# Side-chain changes in a nanobody designed against an ECF sigma factor

Target sequence: MSFDDIYEKYFYRVYRFVNVRVMNHMDSEDIAVKIFEKIYRNLDTYSPEKGSLDVWIFTIARNEITSFFRTKKIQVVSMECISEINDSTSSPENIMETNIKNEKLYNAIGNLNDNERFAVSCKYGAGLTNIEIAELMGISSSNVGVVLFRSMKKLKKELEG

Starting nanobody sequence: QVQLVESGGGLVQPGGSLRLSCAASGFKFRFYEMNWYRQVPGQGLEWVTSIGLAGSTSYADSVKGRFTVSRDNPKSTVSLQMNSLKPEDTGVYYCMARNFLDKSLQHWGQGTQVTVSS

Folding the sequences together gives this model.
């Protein structure tokens, strides 16, 4: 699979995955670009023995998001809460298509802890299976199910008021 | 052949509107950040707006709220809607594409004239 094929298949999935975590359209696009720069430079080192292509790509994405927050000297918890609130007026290209009022969704995501937010971004941003999420998180797939169930319950409660 | 072709320029009265278009060919449009620049008479080249790979936008302060940039990846076009035009907006408008992998790889259009005058 060529880099061009990977870019066409994954760019918007990676962008959505990043944006659930970062909650800022411009920063999310910059991070997505950096992820694809790393994919481009490292594609020759990928093999099926390292895991599925999906897991390989979203491992790079996870690492780049972590690097983004560390480089900006922003505490992950504080930045996620602040970014979620501050991004309510962002570009019309907001990728979260499940809610017309993105402000409520961003506030609801702010109530999730780091593990919950990561699992949600994997499942509903990147479209990963519970098995793939489990591999990324280093937990069992049944534990992924529990984390997602709690996350969706919290989100539903916040969105209903 | 790499090409960027601007169109839609012309003469308009103050307060009027124009829509510029830039048609791209000969390169992978989805790999490029798209930009509009203008050359105002008596001034140098001025950045106007950018639109990123996922559609995020940024604008120069002088055009915020009046100009809207958009892109259509299937058609390989970028558009600039210019509203509430002022005489200060007069100039030659250039489309520029910059590759996200190699930022020194840039393509420039030939420009289209916008004249705002009563």
């Amino acid at each position: 699979m060529s880099f061009d094929d990977i870019y066409e298949k994954y760019f918007y999935r990676v962008y959505r995955f990043v944006n659930v975590r970062v909650m800022n359209h411009m920063d999310s696009e910059d991070i997505a670009v950096k992820i694809f720069e790393k994919i481009y430079r490292n594609l020759d080192t990928y093999s099926p023995e390292k895991g599925s292509l999906d897991v390989w790509i979203f491992t790079i994405a996870r690492n780049e998001i972590t690097s983004f927050f560390r480089t900006k000297k922003i505490q992950v918890v504080s930045m996620e809460c602040i970014s979620e609130i501050n991004d309510s007026t962002s570009s019309p290209e907001n990728i979260m298509e499940t809610n017309i009022k993105n402000e409520k969704l961003y506030n609801a995501i702010g109530n999730l802890n780091d593990n919950e937010r990561f699992a949600v971004s994997c499942k509903y941003g990147a479209g990963l299976t519970n098995i793939e999420i489990a591999e990324l998180m280093g937990i069992s797939s049944s534990n992924v199910g529990v984390v997602l169930f709690r996350s969706m319950k919290k989100l539903k409660k916040e969105l209903e008021g | 052949q790499v090409q960027l072709v601007e169109s839609g320029g012309g003469l308009v009265q103050p307060g009027g509107s124009l829509r510029l278009s830039c048609a791209a060919s000969g390169f992978k449009f989805r790999f490029y950040e798209m930009n509009w620049y203008r050359q105002v008479p008596g001034q140098g080249l001025e950045w106007v707006t950018s639109i990123g790979l996922a559609g995020s936008t940024s604008y120069a302060d002088s055009v915020k709220g009046r100009f809207t940039v958009s892109r259509d990846n299937p058609k390989s076009t970028v558009s600039l809607q210019m509203n509430s035009l002022k005489p200060e907006d007069t100039g030659v408008y250039y489309c520029m594409a910059r590759n996200f992998l190699d930022k020194s790889l840039q393509h420039w259009g030939q420009g289209t004239q916008v004249t705002v005058s009563s």

The target was an ECF-subfamily RNA polymerase sigma-70 factor from Peptostreptococcus, possibly a single domain of it, and the binder was a 118-residue nanobody (VHH). Residues are numbered sequentially along each chain, without an antibody numbering scheme. Nothing was measured in the laboratory: all structures and effects on binding were computed.

The site lay on helices and mixed aromatic and acidic side chains. The binder's CDR1 met target F3, D4, Y7 and E8, while CDR2 met target F11, Y15, M26 and E29. CDR3 lay against target F3, Y7, V33, F36, E37 and Y40. Each mutant was built from, and compared with, the best design so far, termed the incumbent.

## CDR2 and the loops around it

The G52H/T57V change was predicted to hurt binding. These CDR2 positions had only grazed target E29 and M26, respectively, and the mutant could not be placed reliably on the target. Such faint contacts did not explain the loss, although replacing glycine may have disturbed the loop.

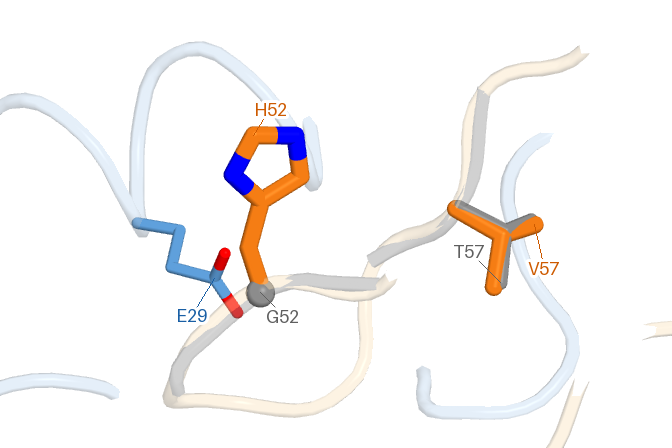
G52H/T57V overlaid on the earlier pose near target E29, with old side chains in gray, new ones in orange and target residues in blue. Dashes in these pictures mark polar contacts in a single prediction; the description keeps to bonds found in a majority of the models.

A54P/L101I appeared, in the prediction, to impair binding severely. Binder A54 had packed against target F11, Y15 and E29 and made a backbone hydrogen bond to E29, while L101 in CDR3 had rested on target F3, E37 and Y40. No dependable pose emerged. Proline lacks an amide hydrogen and may have broken the backbone bond, but the two changes were not separated.

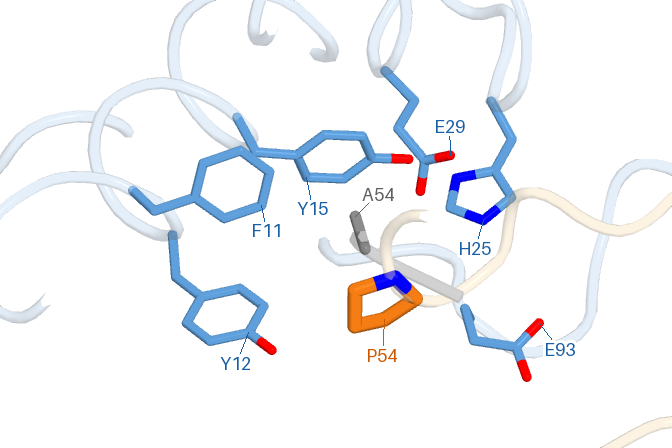
A54P overlaid on the earlier pose, with target F11, Y15 and E29.

In terms of predicted binding, L53I made the nanobody inferior to the incumbent. The CDR2 leucine had lain against target F11, with its backbone bonded to target E29, and the mutant's placement was uncertain. Isoleucine is equally hydrophobic but branches nearer the backbone, so shape probably mattered here.

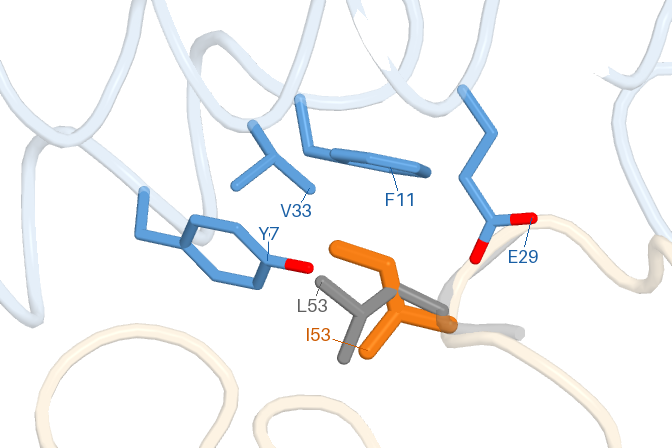
L53I with target Y7, F11, E29 and V33.

The F31Y/A54P mutant was expected to bind much less strongly. Binder F31 in CDR1 had packed against target F3, D4 and Y7, and the model gave no trustworthy position for its replacement. Proline at binder position 54 had now featured in two large losses, which cast suspicion on it and left the tyrosine's own effect unknown.

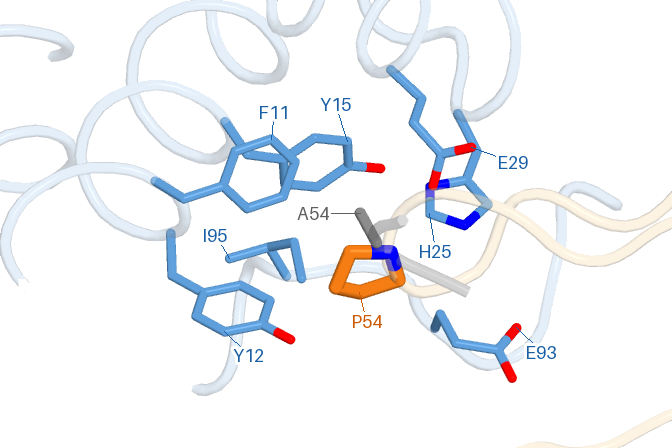
A54P overlaid on the earlier pose, among target F11, Y12, Y15 and E29.

G52P/L101A was modelled as leaving the nanobody far less able to bind, with no well-defined complex. Alanine would cover little of the surface that the leucine had occupied on target F3, E37 and Y40. Proline would also stiffen CDR2 where glycine had allowed unusual backbone angles, so either change could have been responsible.

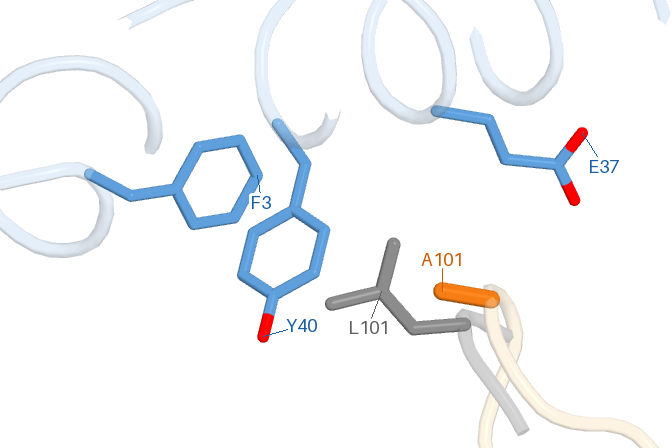
L101A overlaid on the earlier pose, with target F3, E37 and Y40.

## CDR1 and the acidic edge of the site

Set against the incumbent, K28E/G52S was a much weaker binder in the calculations. Binder K28 had formed a salt bridge with target D4, and glutamate would bring like charges together there. Repulsion was plausible, but the mutant had no settled pose and had also lost the CDR2 glycine.

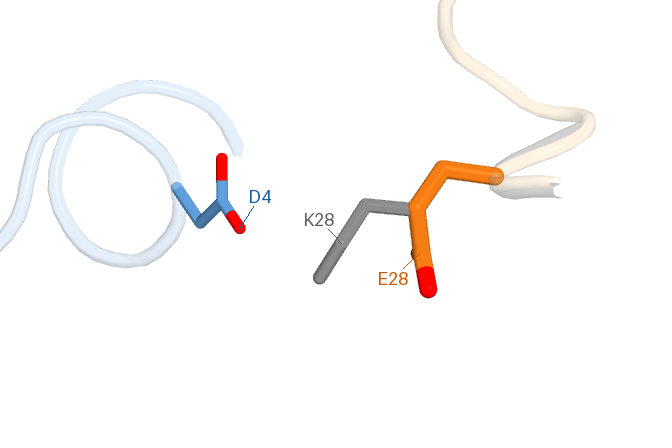
K28E overlaid on the earlier pose, beside target D4.

The R30M change was predicted to help binding. The CDR1 arginine had made a backbone hydrogen bond to target Y7 and a salt bridge with target E8. Methionine kept the hydrogen bond and packed against both residues, while binder K28 took up a salt bridge with E8. Binder S56 lost its packing on target M26. A flexible nonpolar chain apparently suited the aromatic surface, with the nearby lysine compensating for the missing charge. R30M was carried forward.

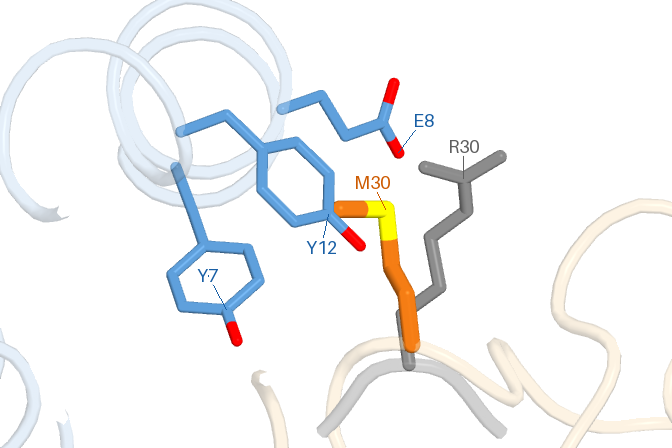
R30M with target Y7, E8 and Y12.

## The CDR2 tip and neighbouring contacts

A54F/S56T appeared to improve predicted binding. The phenylalanine retained the alanine's contacts with target F11, Y15 and E29 and reached further, to target A32 and F36. Like the serine before it, the threonine packed against target E29 and bonded to it through the backbone. It also added a further hydrogen bond to E29, another to the backbone of target H25, and packing on target M26.

The pose shifted: binder M30 gained contact with target F11, binder L53 lost it, and framework N73 lost a hydrogen bond to target Y12. Fuller coverage of the hydrophobic surface and added polar bonds could both have contributed. The double mutant became the incumbent.

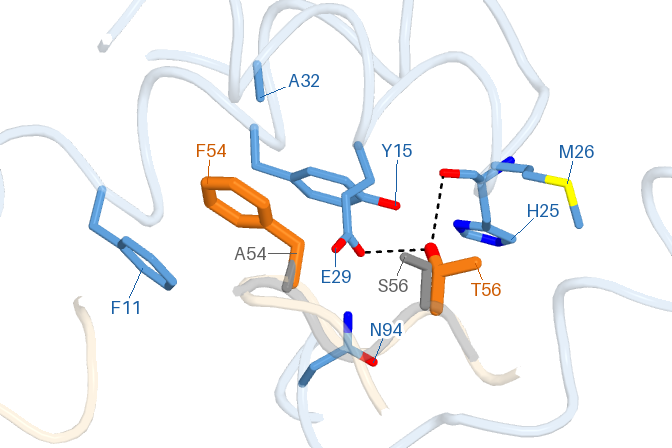
A54F/S56T with target F11, Y15, H25, M26, E29 and A32.

For binding the target, F31I/G55V was computed to be far inferior to the incumbent and yielded no reliable pose. Isoleucine removed the ring that had lain against target F3, D4 and Y7. Binder G55 had bonded to target E29 through its backbone, and a branched valine may have strained that turn.

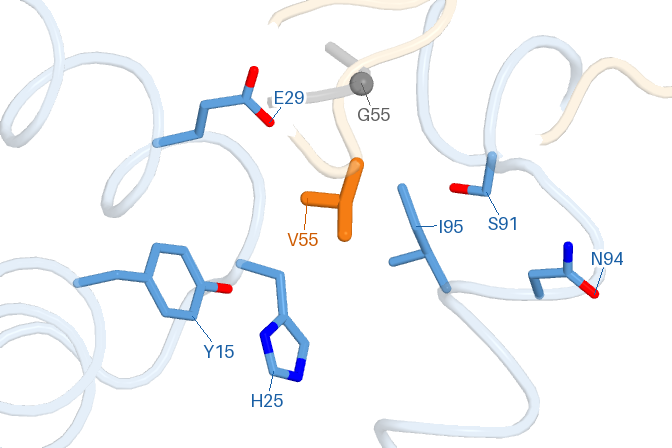
G55V with target Y15, H25 and E29.

The F54I/L101Y mutant probably bound much less strongly, according to the model, and its arrangement remained unresolved. Isoleucine would be unlikely to span the surface from target F11 to F36 as the ring had. Tyrosine, meanwhile, may have been too bulky for the leucine's place beside target E37 and Y40.

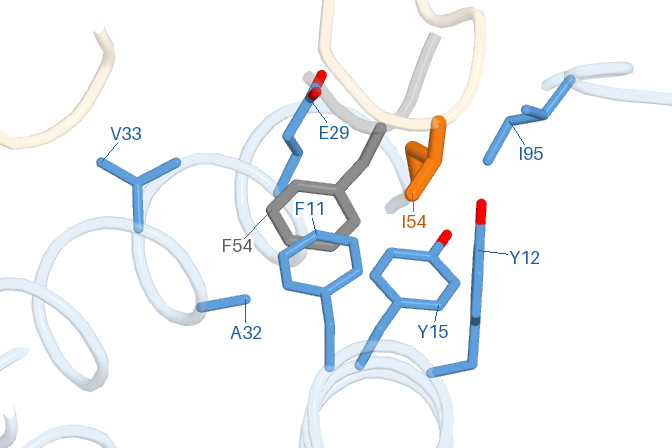
F54I with target F11, Y15, E29, A32 and V33.

L53M/F54Y was predicted to leave the nanobody much less able to bind. Binder L53 had by then held only its backbone bond to target E29, whereas F54 had sat among mostly nonpolar target side chains. A hydroxyl buried there might lack a partner, but no credible pose was available to check this, and the methionine could have shared the blame.

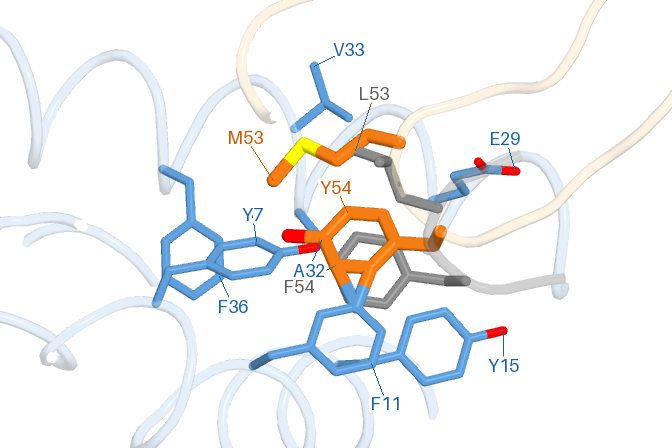
L53M/F54Y with target F11, Y15, E29, A32 and F36.

## The CDR1 aromatic position and the CDR2 flank

Relative to the incumbent, M30L/F31N was modelled as a far weaker binder, without a convincing pose. Binder M30 had packed against target Y7 and F11, and F31 against target F3, D4 and Y7. Leucine is shorter than methionine and asparagine is small and polar, so the pair probably covered this aromatic patch poorly.

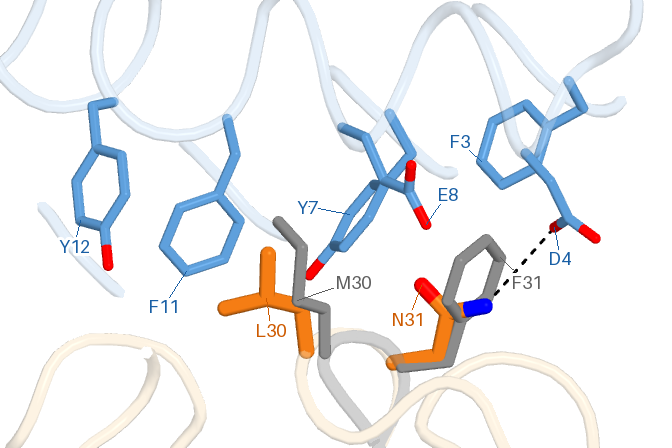
M30L/F31N with target F3, D4, Y7 and F11.

The T57A change was predicted to hurt binding badly. Binder T57 had made no persistent contact with the target, yet the alanine mutant could not be positioned with confidence. The contacts offered no explanation, although the hydroxyl may have supported the shape of CDR2.

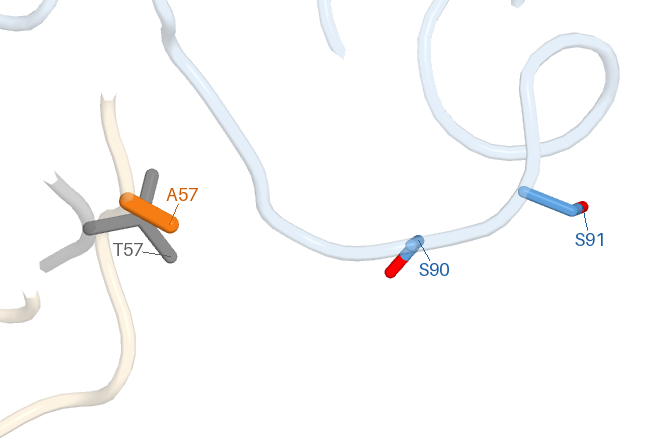
T57A with target S90 and S91.

F54Y/T57M likewise appeared to impair computed binding greatly, and no clear pose was found. It added a hydroxyl to the ring that had packed against target F11, Y15, A32 and F36, and removed one from binder position 57. Since T57A alone had been so costly, the tyrosine could not be singled out.

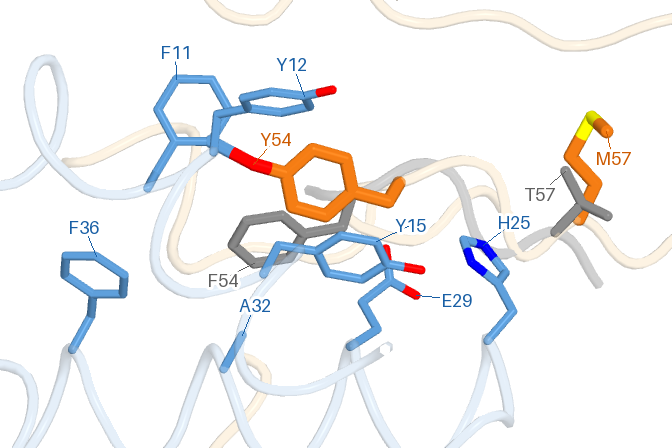
F54Y/T57M with target F11, Y15, E29, A32 and F36.

In terms of predicted binding, F31Y/T57S made the nanobody superior to the incumbent. The tyrosine preserved packing on target F3 and Y7 and hydrogen-bonded to target D4, which phenylalanine had merely rested against. The serine, like threonine, made no lasting target contact but kept a hydroxyl. Binder L53 regained target F11 and binder F100 gained target V33, while binder M30 lost its packing on target Y7 and binder T56 its bond to target H25.

The bond to D4 was a plausible source of the gain, though neither change was tested alone. The result also suggested that proline had driven the earlier F31Y/A54P loss. Both changes were retained.

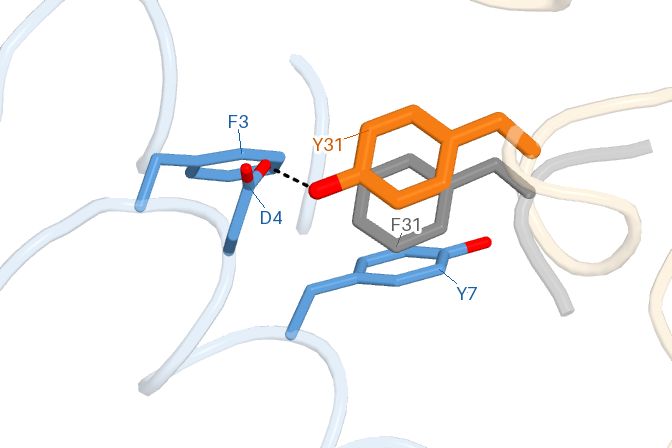
F31Y with target F3, D4 and Y7.

The Y31R mutant was expected to bind far less strongly. Arginine might in principle have paired with target D4, but it gave up the ring that had packed against target F3 and Y7, and no reliable complex resulted. Together with the isoleucine and asparagine mutants, this suggested that the position needed an aromatic side chain.

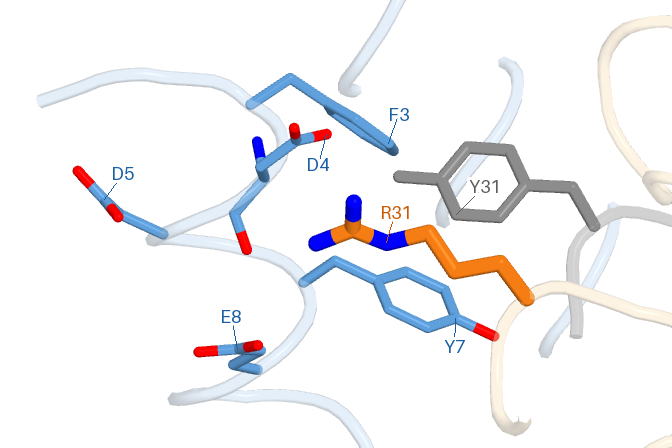
Y31R with target F3, D4, Y7 and E8.

## The assembled interface

The best design carried R30M/F31Y/A54F/S56T/T57S. It had a confidently modelled interface and was predicted to bind far better than the starting nanobody.

Final nanobody sequence: QVQLVESGGGLVQPGGSLRLSCAASGFKFMYYEMNWYRQVPGQGLEWVTSIGLFGTSSYADSVKGRFTVSRDNPKSTVSLQMNSLKPEDTGVYYCMARNFLDKSLQHWGQGTQVTVSS

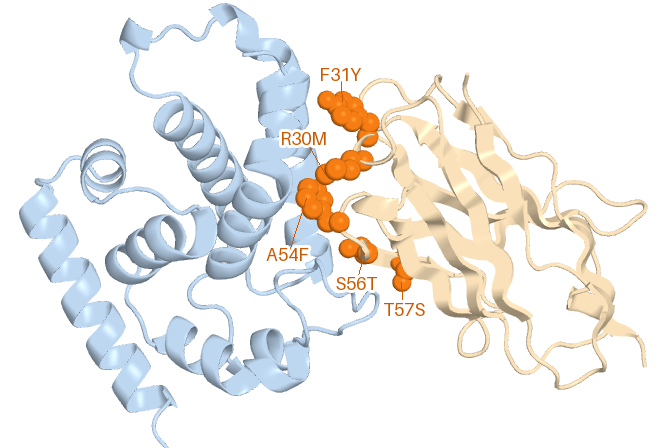
The whole final complex, with the target in pale blue, the binder in pale orange and side chains that differ from the start as orange spheres.

The predictions favored a binder that covered the target's aromatic surface and met its acidic residues with polar partners. In CDR1, this meant lysine at position 28 for target D4, methionine at 30 against target F11, and tyrosine at 31, packing on target F3 and Y7 while bonding to D4. In CDR2, the backbone of positions 53 to 56 held target E29. Leucine at 53 lay on target F11, phenylalanine at 54 filled the surface formed by target F11, Y15, A32, V33 and F36, and threonine at 56 met target M26 and E29. In CDR3, F100, which was never varied, covered target Y7, V33, F36 and E37, and L101 rested on target E37 and Y40.

The single changes that the predictions disfavored were isoleucine at binder position 53, alanine at 57 and arginine at 31. Position 57 seemed to need a small hydroxyl-bearing side chain despite lacking steady target contact. On weaker evidence from paired changes, the predictions also argued against an acid at binder position 28, against proline, isoleucine or tyrosine at 54, and against replacing the binder's G52, G55 or L101.